The target is the PTB domain-containing engulfment adapter protein 1-like from lamiids, possibly a single domain of it: MISSCVLGNAAKSIVGTRRDEVYVAAVPLRATKGPAQLLMSTAYSFNLWDLQHFMVIINPNSSSLPSQALVYDFQPQDPESIAVAVAALSGRNVPGVVRMRTLKKLPTRKCWFAGYSKSDAIDAANKFNKGWETDLRIKHHDCRNYANGLVEYLTGTKAVLEHLRSSSVGKN

The starting binder is a nanobody (VHH): EVQLVESGGGLVQAGGSLGLSCSASGLTEEPILTGWYRQAPGKQREFVARILSGGITSYADTVKGRFTISRDNAKNTVYLQMNSLKPEDTAVYYCSSYDLYQKEYWGQGTLVTVSS

Predicted structure:
């Protein structure tokens, strides 16, 4: 199945739109120590939607060169710690962090176009992040809540992950 | 402690050019994003230009084609070359940067005045 990021790029190239683009991507949860690592690798292999890490990707459409994207996500501050994993899975708050990174190409798999930003997306995302509570609690204030919140702030689209889950799970 | 210091502001006649610098000290790694913003009297601060760590640049529509942002990583310095200046470009210009953990740094600003 071709990802929506691939299809969206082709359509935008034809239209020639110069608006900032917003995407959502899923990657395996990273736990490189102990049983949490094995669980996360297994969950990703079985496409367990609730056990994937979600990120928001901005493609600033101000460049005529091959695109470079800016990635935002929210994760535990010490994601490899067994103690942090135990605390998080027990339903406790753990210290979290919002990260910003560059990416040379949009992912070709598990990446979906979420919409165009109403304004300069990088400025808006950074403003959103200033108000984002960094204590992380699984299911209540985690990477999924962050991705939904940021996409809504940038594009106006609510509950993007729930919409994508319905589309993806229903077809498979 | 990370500090950003802007320089190069001043008075210039319309149609002229001016170069701004933003020097960073105390950095342990290259910022993910560095940008220029400006605030005219009585107005809200607005985006001017930014450069990503990979070198991709973006500009506000009001300055596109006239302003150029660039970076010298060896000097930890970001430049804003401003050409074809207009009185509307009169503002205090601020440099800002973000690290990978969204920690935000701002300079104190440098005043640019463009006379008619």

Residues are numbered sequentially along each chain, rather than by an antibody scheme. The site on the target includes strand residues Leu70 and Val97 to Thr102, a helical face running from Ile122 to Lys130 with Asp120 just before it, and a loop from Pro60 to Gln68.

At the start, the binder's CDR1 and CDR3 lie against the strand around target Met100, and CDR3 also reaches the helix. CDR2 touches the loop and Leu70, and its Arg50 forms salt bridges with target Asp120 and Asp123. Framework Tyr37 hydrogen-bonds to that same Asp123. Every structure and outcome here is computed, and none has been confirmed by experiment.

Substitutions are always in the binder, and each design is built on the current lead, initially the starting nanobody.

With Ile32 to Val in CDR1, the binder is predicted to be weaker than the current lead. Valine keeps isoleucine's packing on target Met100 and Arg101, and binder Leu100 now also touches Arg101. The contacts do not explain the drop, and Ile32 stays.

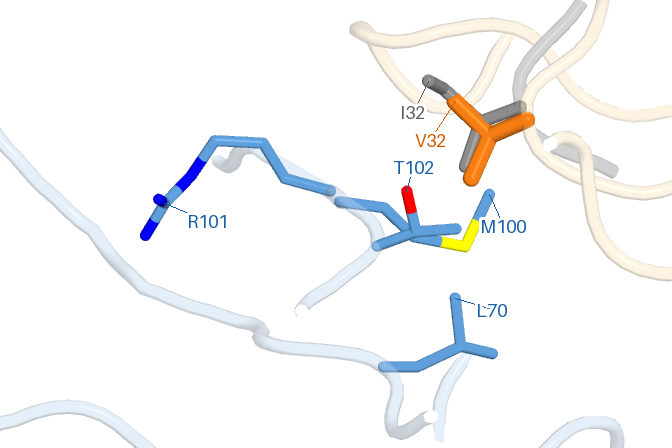
Ile32 to Val beside target Leu70, Met100, Arg101 and Thr102, with the old side chain gray, the new one orange and target residues blue. Only one of the repeated predictions is pictured each time, with dashes for its possible hydrogen bonds; some don't hold up in repeat predictions, and the text doesn't count them.

Following Pro31 to Leu in CDR1 and Ile56 to Ser in CDR2, predicted binding is enhanced. Position 31 has no consistent target contact before or after. Ile56 only packed against target Gln68, whereas serine adds a backbone hydrogen bond there and a hydrogen bond to target Ser62. Binder Gly54 and Thr57 gain hydrogen bonds to target Gln68 and Ser64, respectively, while Ile32 loses touch with target Arg101. The loops appear to fit more closely, though this design cannot separate the substitutions. Both are carried forward.

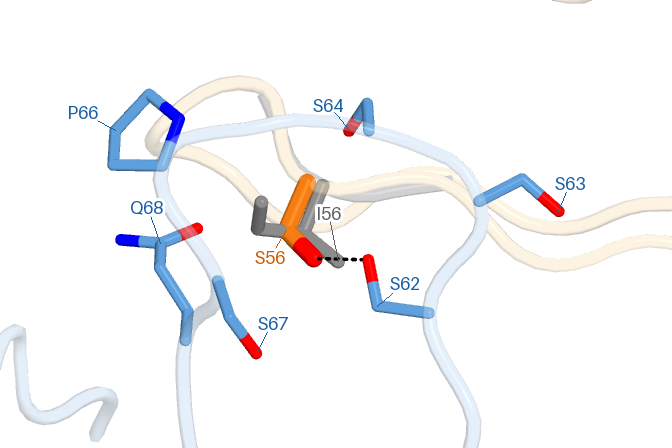
Ile56 to Ser beside target Ser62, Ser64 and Gln68.

Against the current lead, the Arg50 to Lys variant is probably a far weaker binder. Arginine bridges target Asp120 and Asp123 and packs on Ile122; with lysine, no reliable binding arrangement emerges. Since the charge is conserved, the site likely needs the reach and broad hydrogen-bonding edge of the guanidinium group. Arg50 stays.

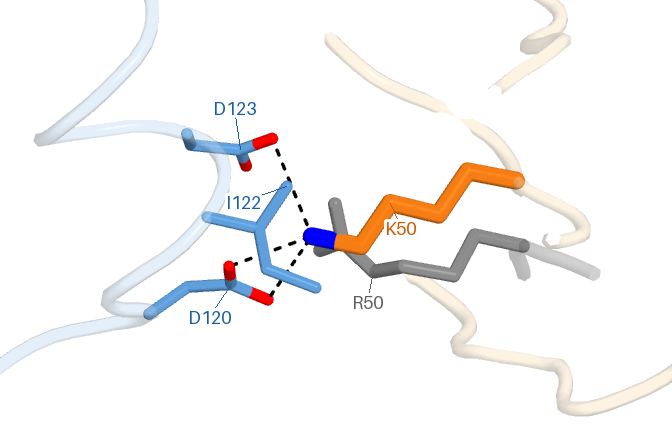
Arg50 to Lys with target Asp120, Ile122 and Asp123.

Ser56 to Ala is likely on par with the current lead. Alanine loses the hydrogen bond to target Ser62 but keeps the packing and backbone hydrogen bond with Gln68. Small size therefore seems to matter more than the hydroxyl. The lead keeps serine.

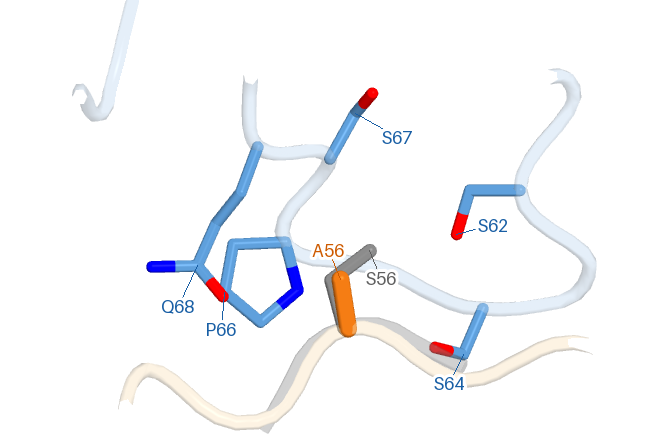
Ser56 to Ala beside target Ser62 and Gln68.

A binder with Ser56 to Ile is predicted to be weaker than the current lead. It docks differently, and residue 56 leaves target Ser62 and Gln68 for Trp132 and Asn148. This reversal keeps Leu31, so it supports a real contribution from serine to the earlier gain. Ser56 stays.

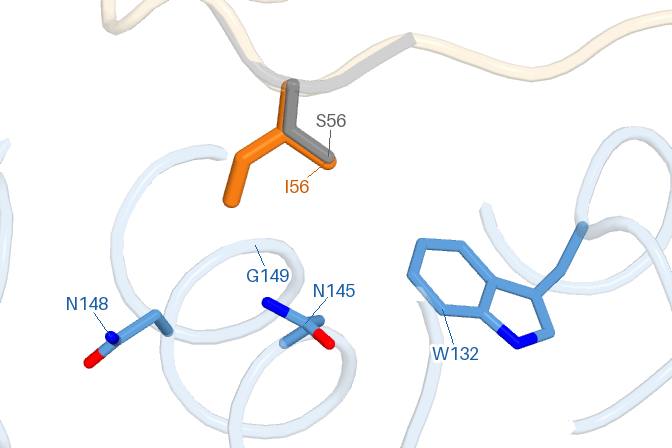
Ser56 to Ile near target Trp132 and Asn148, with the old binder laid onto the new pose.

After Ile32 to Thr and Arg50 to Met, predicted binding is sharply reduced, and the complex has no dependable structure. Threonine puts a polar group where isoleucine packed on target Met100, and methionine cannot form salt bridges with the aspartates. Given the lysine result, losing arginine may be enough to explain this. Neither is kept.

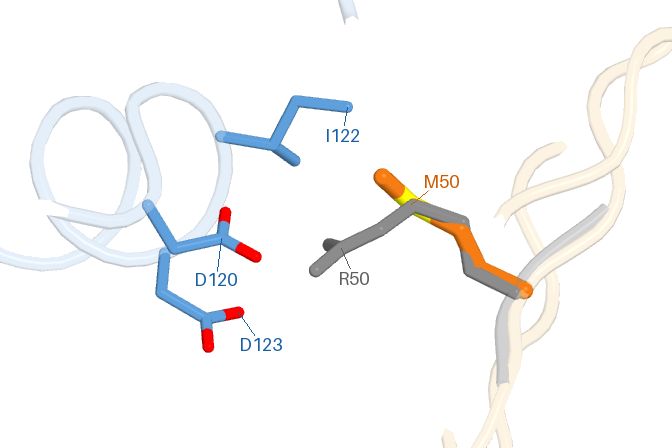
Arg50 to Met with target Asp120, Ile122 and Asp123, the variant laid onto the earlier design's pose.

The variant with Leu52 to Tyr and Ser58 to Lys in CDR2, plus Tyr101 to Phe in CDR3, is probably weaker than the current lead. Tyr52 keeps target Leu70 but trades Gln68 and Thr102 for Pro60. Lys58 replaces a hydrogen bond to the target's Asn61 backbone with salt bridges to Asp20 and Asp120. Phe101 keeps target Val97 and adds Arg99, while binder Ser56 switches its hydrogen bond from target Ser62 to the Pro66 backbone. New salt bridges do not guarantee a better interface, and the set is dropped.

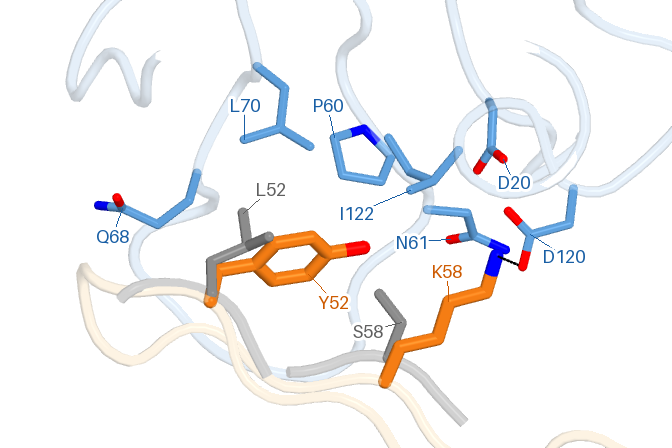
Leu52 to Tyr and Ser58 to Lys with target Asp20, Pro60, Asn61, Leu70 and Asp120.

Ile32 to Met with Gly55 to Ser in CDR2 likely makes a poorer binder than the current lead. Methionine extends the packing from target Met100 to Arg101 and Thr102. Gly55 grazed target Ser64 and Gln68, and serine grazes only Gln68. The turn may need glycine's backbone freedom, but the contacts give no clear cause. The lead is unchanged.

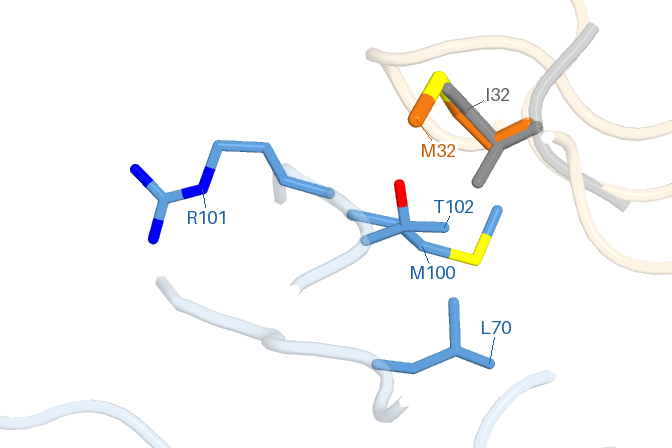
Ile32 to Met beside target Met100, Arg101 and Thr102.

A binder with Arg50 to Pro, Leu52 to Pro and Gly54 to Asp is predicted to be far weaker than the current lead. No convincing complex forms. The original residues supplied the salt bridges, the packing around target Leu70 and a backbone hydrogen bond to target Gln68. Proline also lacks an amide hydrogen and could distort the strand leading into the CDR2 turn. All are discarded.

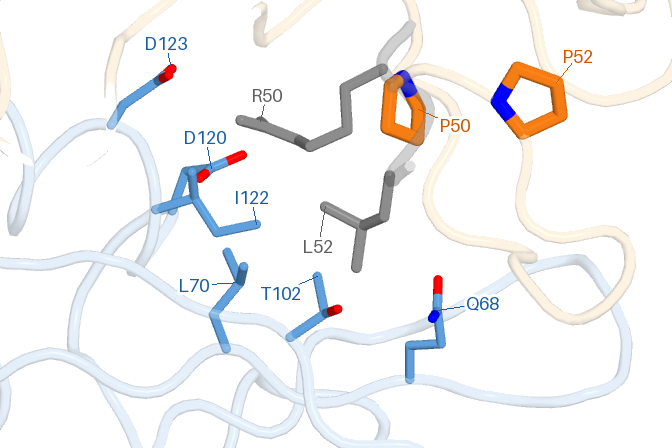
Arg50 to Pro and Leu52 to Pro with target Leu70, Asp120 and Asp123, the variant laid onto the earlier design's pose.

Following Leu52 to Phe and Ser56 to Asn, modelled binding is reduced. Phenylalanine keeps target Gln68 and Leu70, loses Thr102 and adds Pro60 and Ile122. Asparagine packs on target Ser67 and Gln68 and bonds to the Pro66 backbone, but gives up serine's hydrogen bonds to Ser62 and Gln68. The extra bulk may unsettle the loop's fit, and neither substitution is kept.

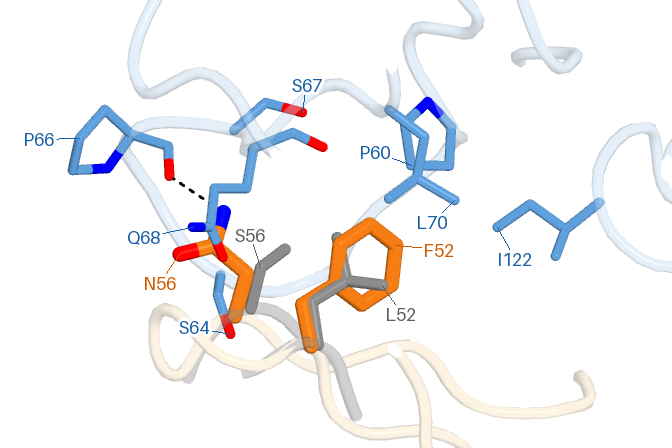
Ser56 to Asn and Leu52 to Phe with target Pro60, Pro66, Gln68, Leu70 and Ile122.

Relative to the current lead, the Ser56 to Asp variant is probably much the weaker binder. Serine nestled between target Ser62 and Gln68, but aspartate yields no trustworthy placement. A carboxylate is costly to strip of water, and this uncharged loop presumably offers too little in return. Ser56 stays.

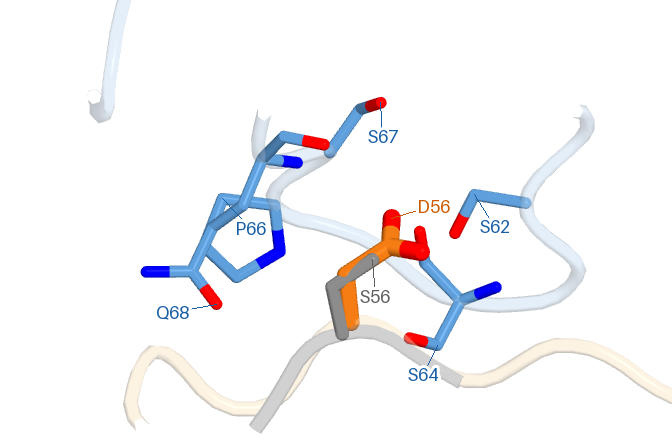
Ser56 to Asp beside target Ser62 and Gln68, the variant laid onto the earlier design's pose.

Arg50 to Phe, Gly54 to Pro and Ser58 to Asn together likely give a far poorer binder than the current lead. The docking becomes uncertain. Phenylalanine cannot pair with the target's aspartates, and the other substitutions alter residues that hydrogen-bonded to target Gln68 and Asn61. Loss of arginine is again a plausible cause, and the lead stands.

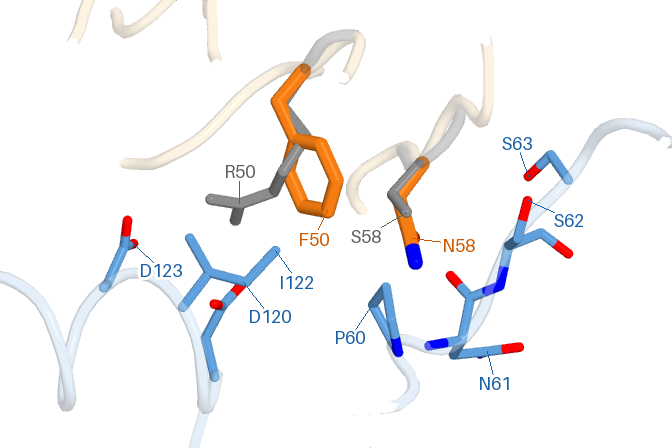
Arg50 to Phe and Ser58 to Asn with target Asn61, Asp120 and Asp123, the variant laid onto the earlier design's pose.

With Ser58 to Thr, the binder is predicted to be stronger than the current lead. Serine's hydrogen bond to the target's Asn61 backbone gives way to light contact along Pro60 to Ser63, and binder Ile32 regains target Arg101. The contacts hardly explain the gain, though threonine's branched side chain may steady the binder's strand. Thr58 joins the lead.

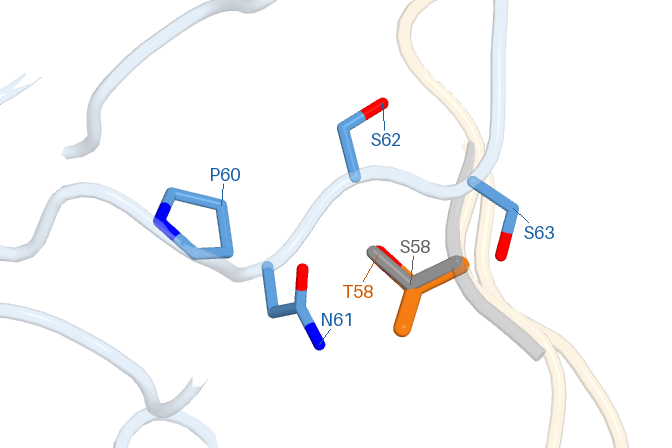
Ser58 to Thr beside target Pro60, Asn61, Ser62 and Ser63.

After Leu52 to Tyr on its own, computed binding is reduced. The ring again keeps target Leu70 and trades Gln68 and Thr102 for Pro60. Binder Thr58 now packs on target Ser62, but Ser56 loses its hydrogen bonds to Ser62 and Gln68, and Ile32 loses target Arg101. The ring probably pushes its neighbours out of position, which would fit the earlier aromatic variants too. Leu52 stays.

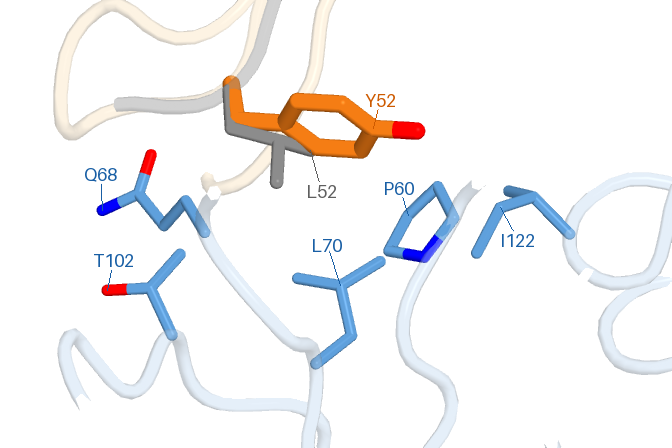
Leu52 to Tyr with target Pro60, Gln68, Leu70 and Thr102.

The Gln102 to Thr variant in CDR3 is probably a stronger binder than the current lead. Glutamine hydrogen-bonded to target Asn126 and Asn129 and packed on Tyr72, Val98, Met100 and Asn129. Threonine simply packs along target Val98, Arg99 and Met100. A short, branched side chain may suit this strand well enough to outweigh the lost hydrogen bonds. It is carried forward.

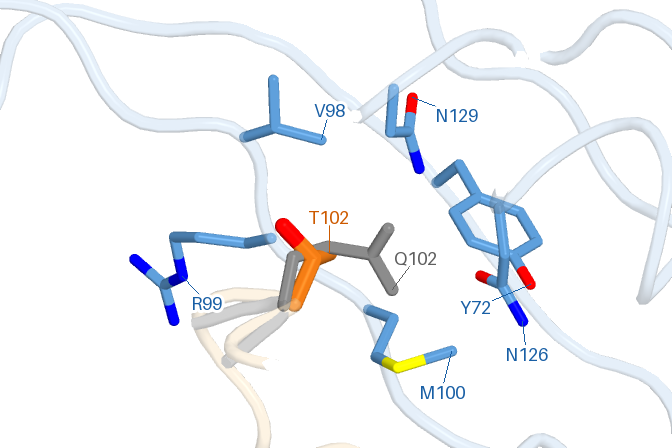
Gln102 to Thr with target Val98, Arg99, Met100, Asn126 and Asn129.

Tyr98 to Ser with Thr102 to Ile, both in CDR3, likely gives a much poorer binder than the current lead. No credible complex results. Serine may be too short to replace tyrosine against target Met100 and Asn126, or isoleucine may fit badly where threonine met the strand. The design cannot tell these apart, and both are dropped.

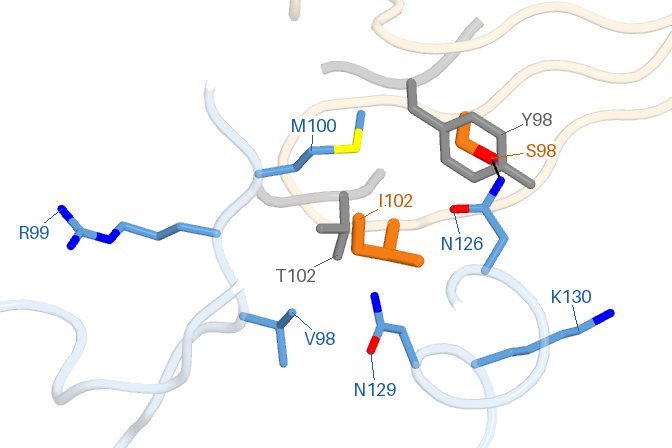
Thr102 to Ile and Tyr98 to Ser with target Val98, Met100 and Asn126, the variant's substituted residues in orange.

A binder with Ile32 to Val, Tyr98 to Gln and, also in CDR3, Leu100 to Gly is predicted to be stronger than the current lead. Val32 still packs on target Met100 and Arg101. Gln98 keeps tyrosine's packing on target Met100 and Asn126 and adds a hydrogen bond to Asn126, as does binder Glu104. Gly100 preserves the backbone pairing with target Met100, which needs no side chain, while binder Thr102 now packs only on target Val98. Better polar pairing with the helix may explain the gain, but no substitution is isolated, and Val32 alone was unfavorable in the starting design. All are kept.

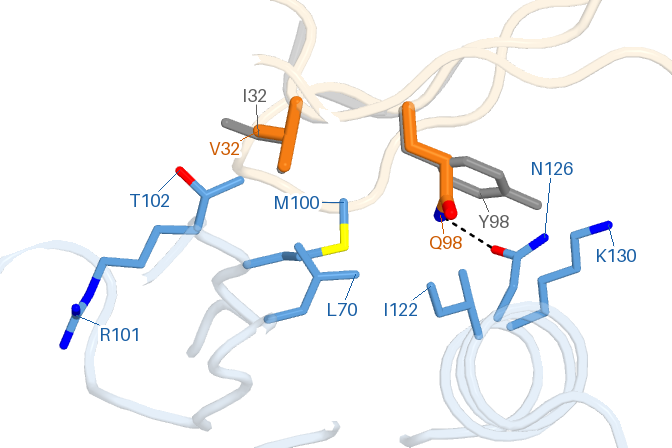
Ile32 to Val and Tyr98 to Gln with target Met100, Arg101 and Asn126.

This design is the best overall, with a confidently modelled interface and predicted binding far better than at the start. It carries Leu31, Val32, Ser56, Thr58, Gln98, Gly100 and Thr102: EVQLVESGGGLVQAGGSLGLSCSASGLTEELVLTGWYRQAPGKQREFVARILSGGSTTYADTVKGRFTISRDNAKNTVYLQMNSLKPEDTAVYYCSSQDGYTKEYWGQGTLVTVSS

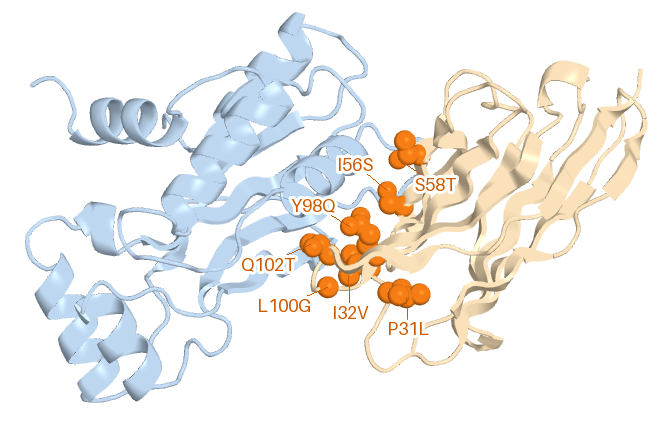
The whole final complex, with the target pale blue, the binder pale orange and side chains that differ from the start as orange spheres.

At the target's Asp120 and Asp123, the predictions favor arginine at binder position 50, with Tyr37 alongside. Every design lacking that arginine is predicted to fare far worse, even with lysine. Against the target's loop and Leu70, they favor a compact CDR2: leucine at 52, serine or alanine at 56 and threonine at 58, with the glycines at 54 and 55 making backbone hydrogen bonds and Thr57 bonding along the loop.

Along the target's strand, the favored design packs Val32 and Leu33 on Met100, pairs its backbone at position 100 with that same residue, and places Tyr101 and a short Thr102 against the neighbouring stretch. At the helix it offers polar partners, Gln98 and Glu104, to target Asn126, with Glu104 also bridging to Lys130. The predictions argue against replacing Arg50, putting an aromatic ring at 52, or placing a bulky or acidic side chain at 56.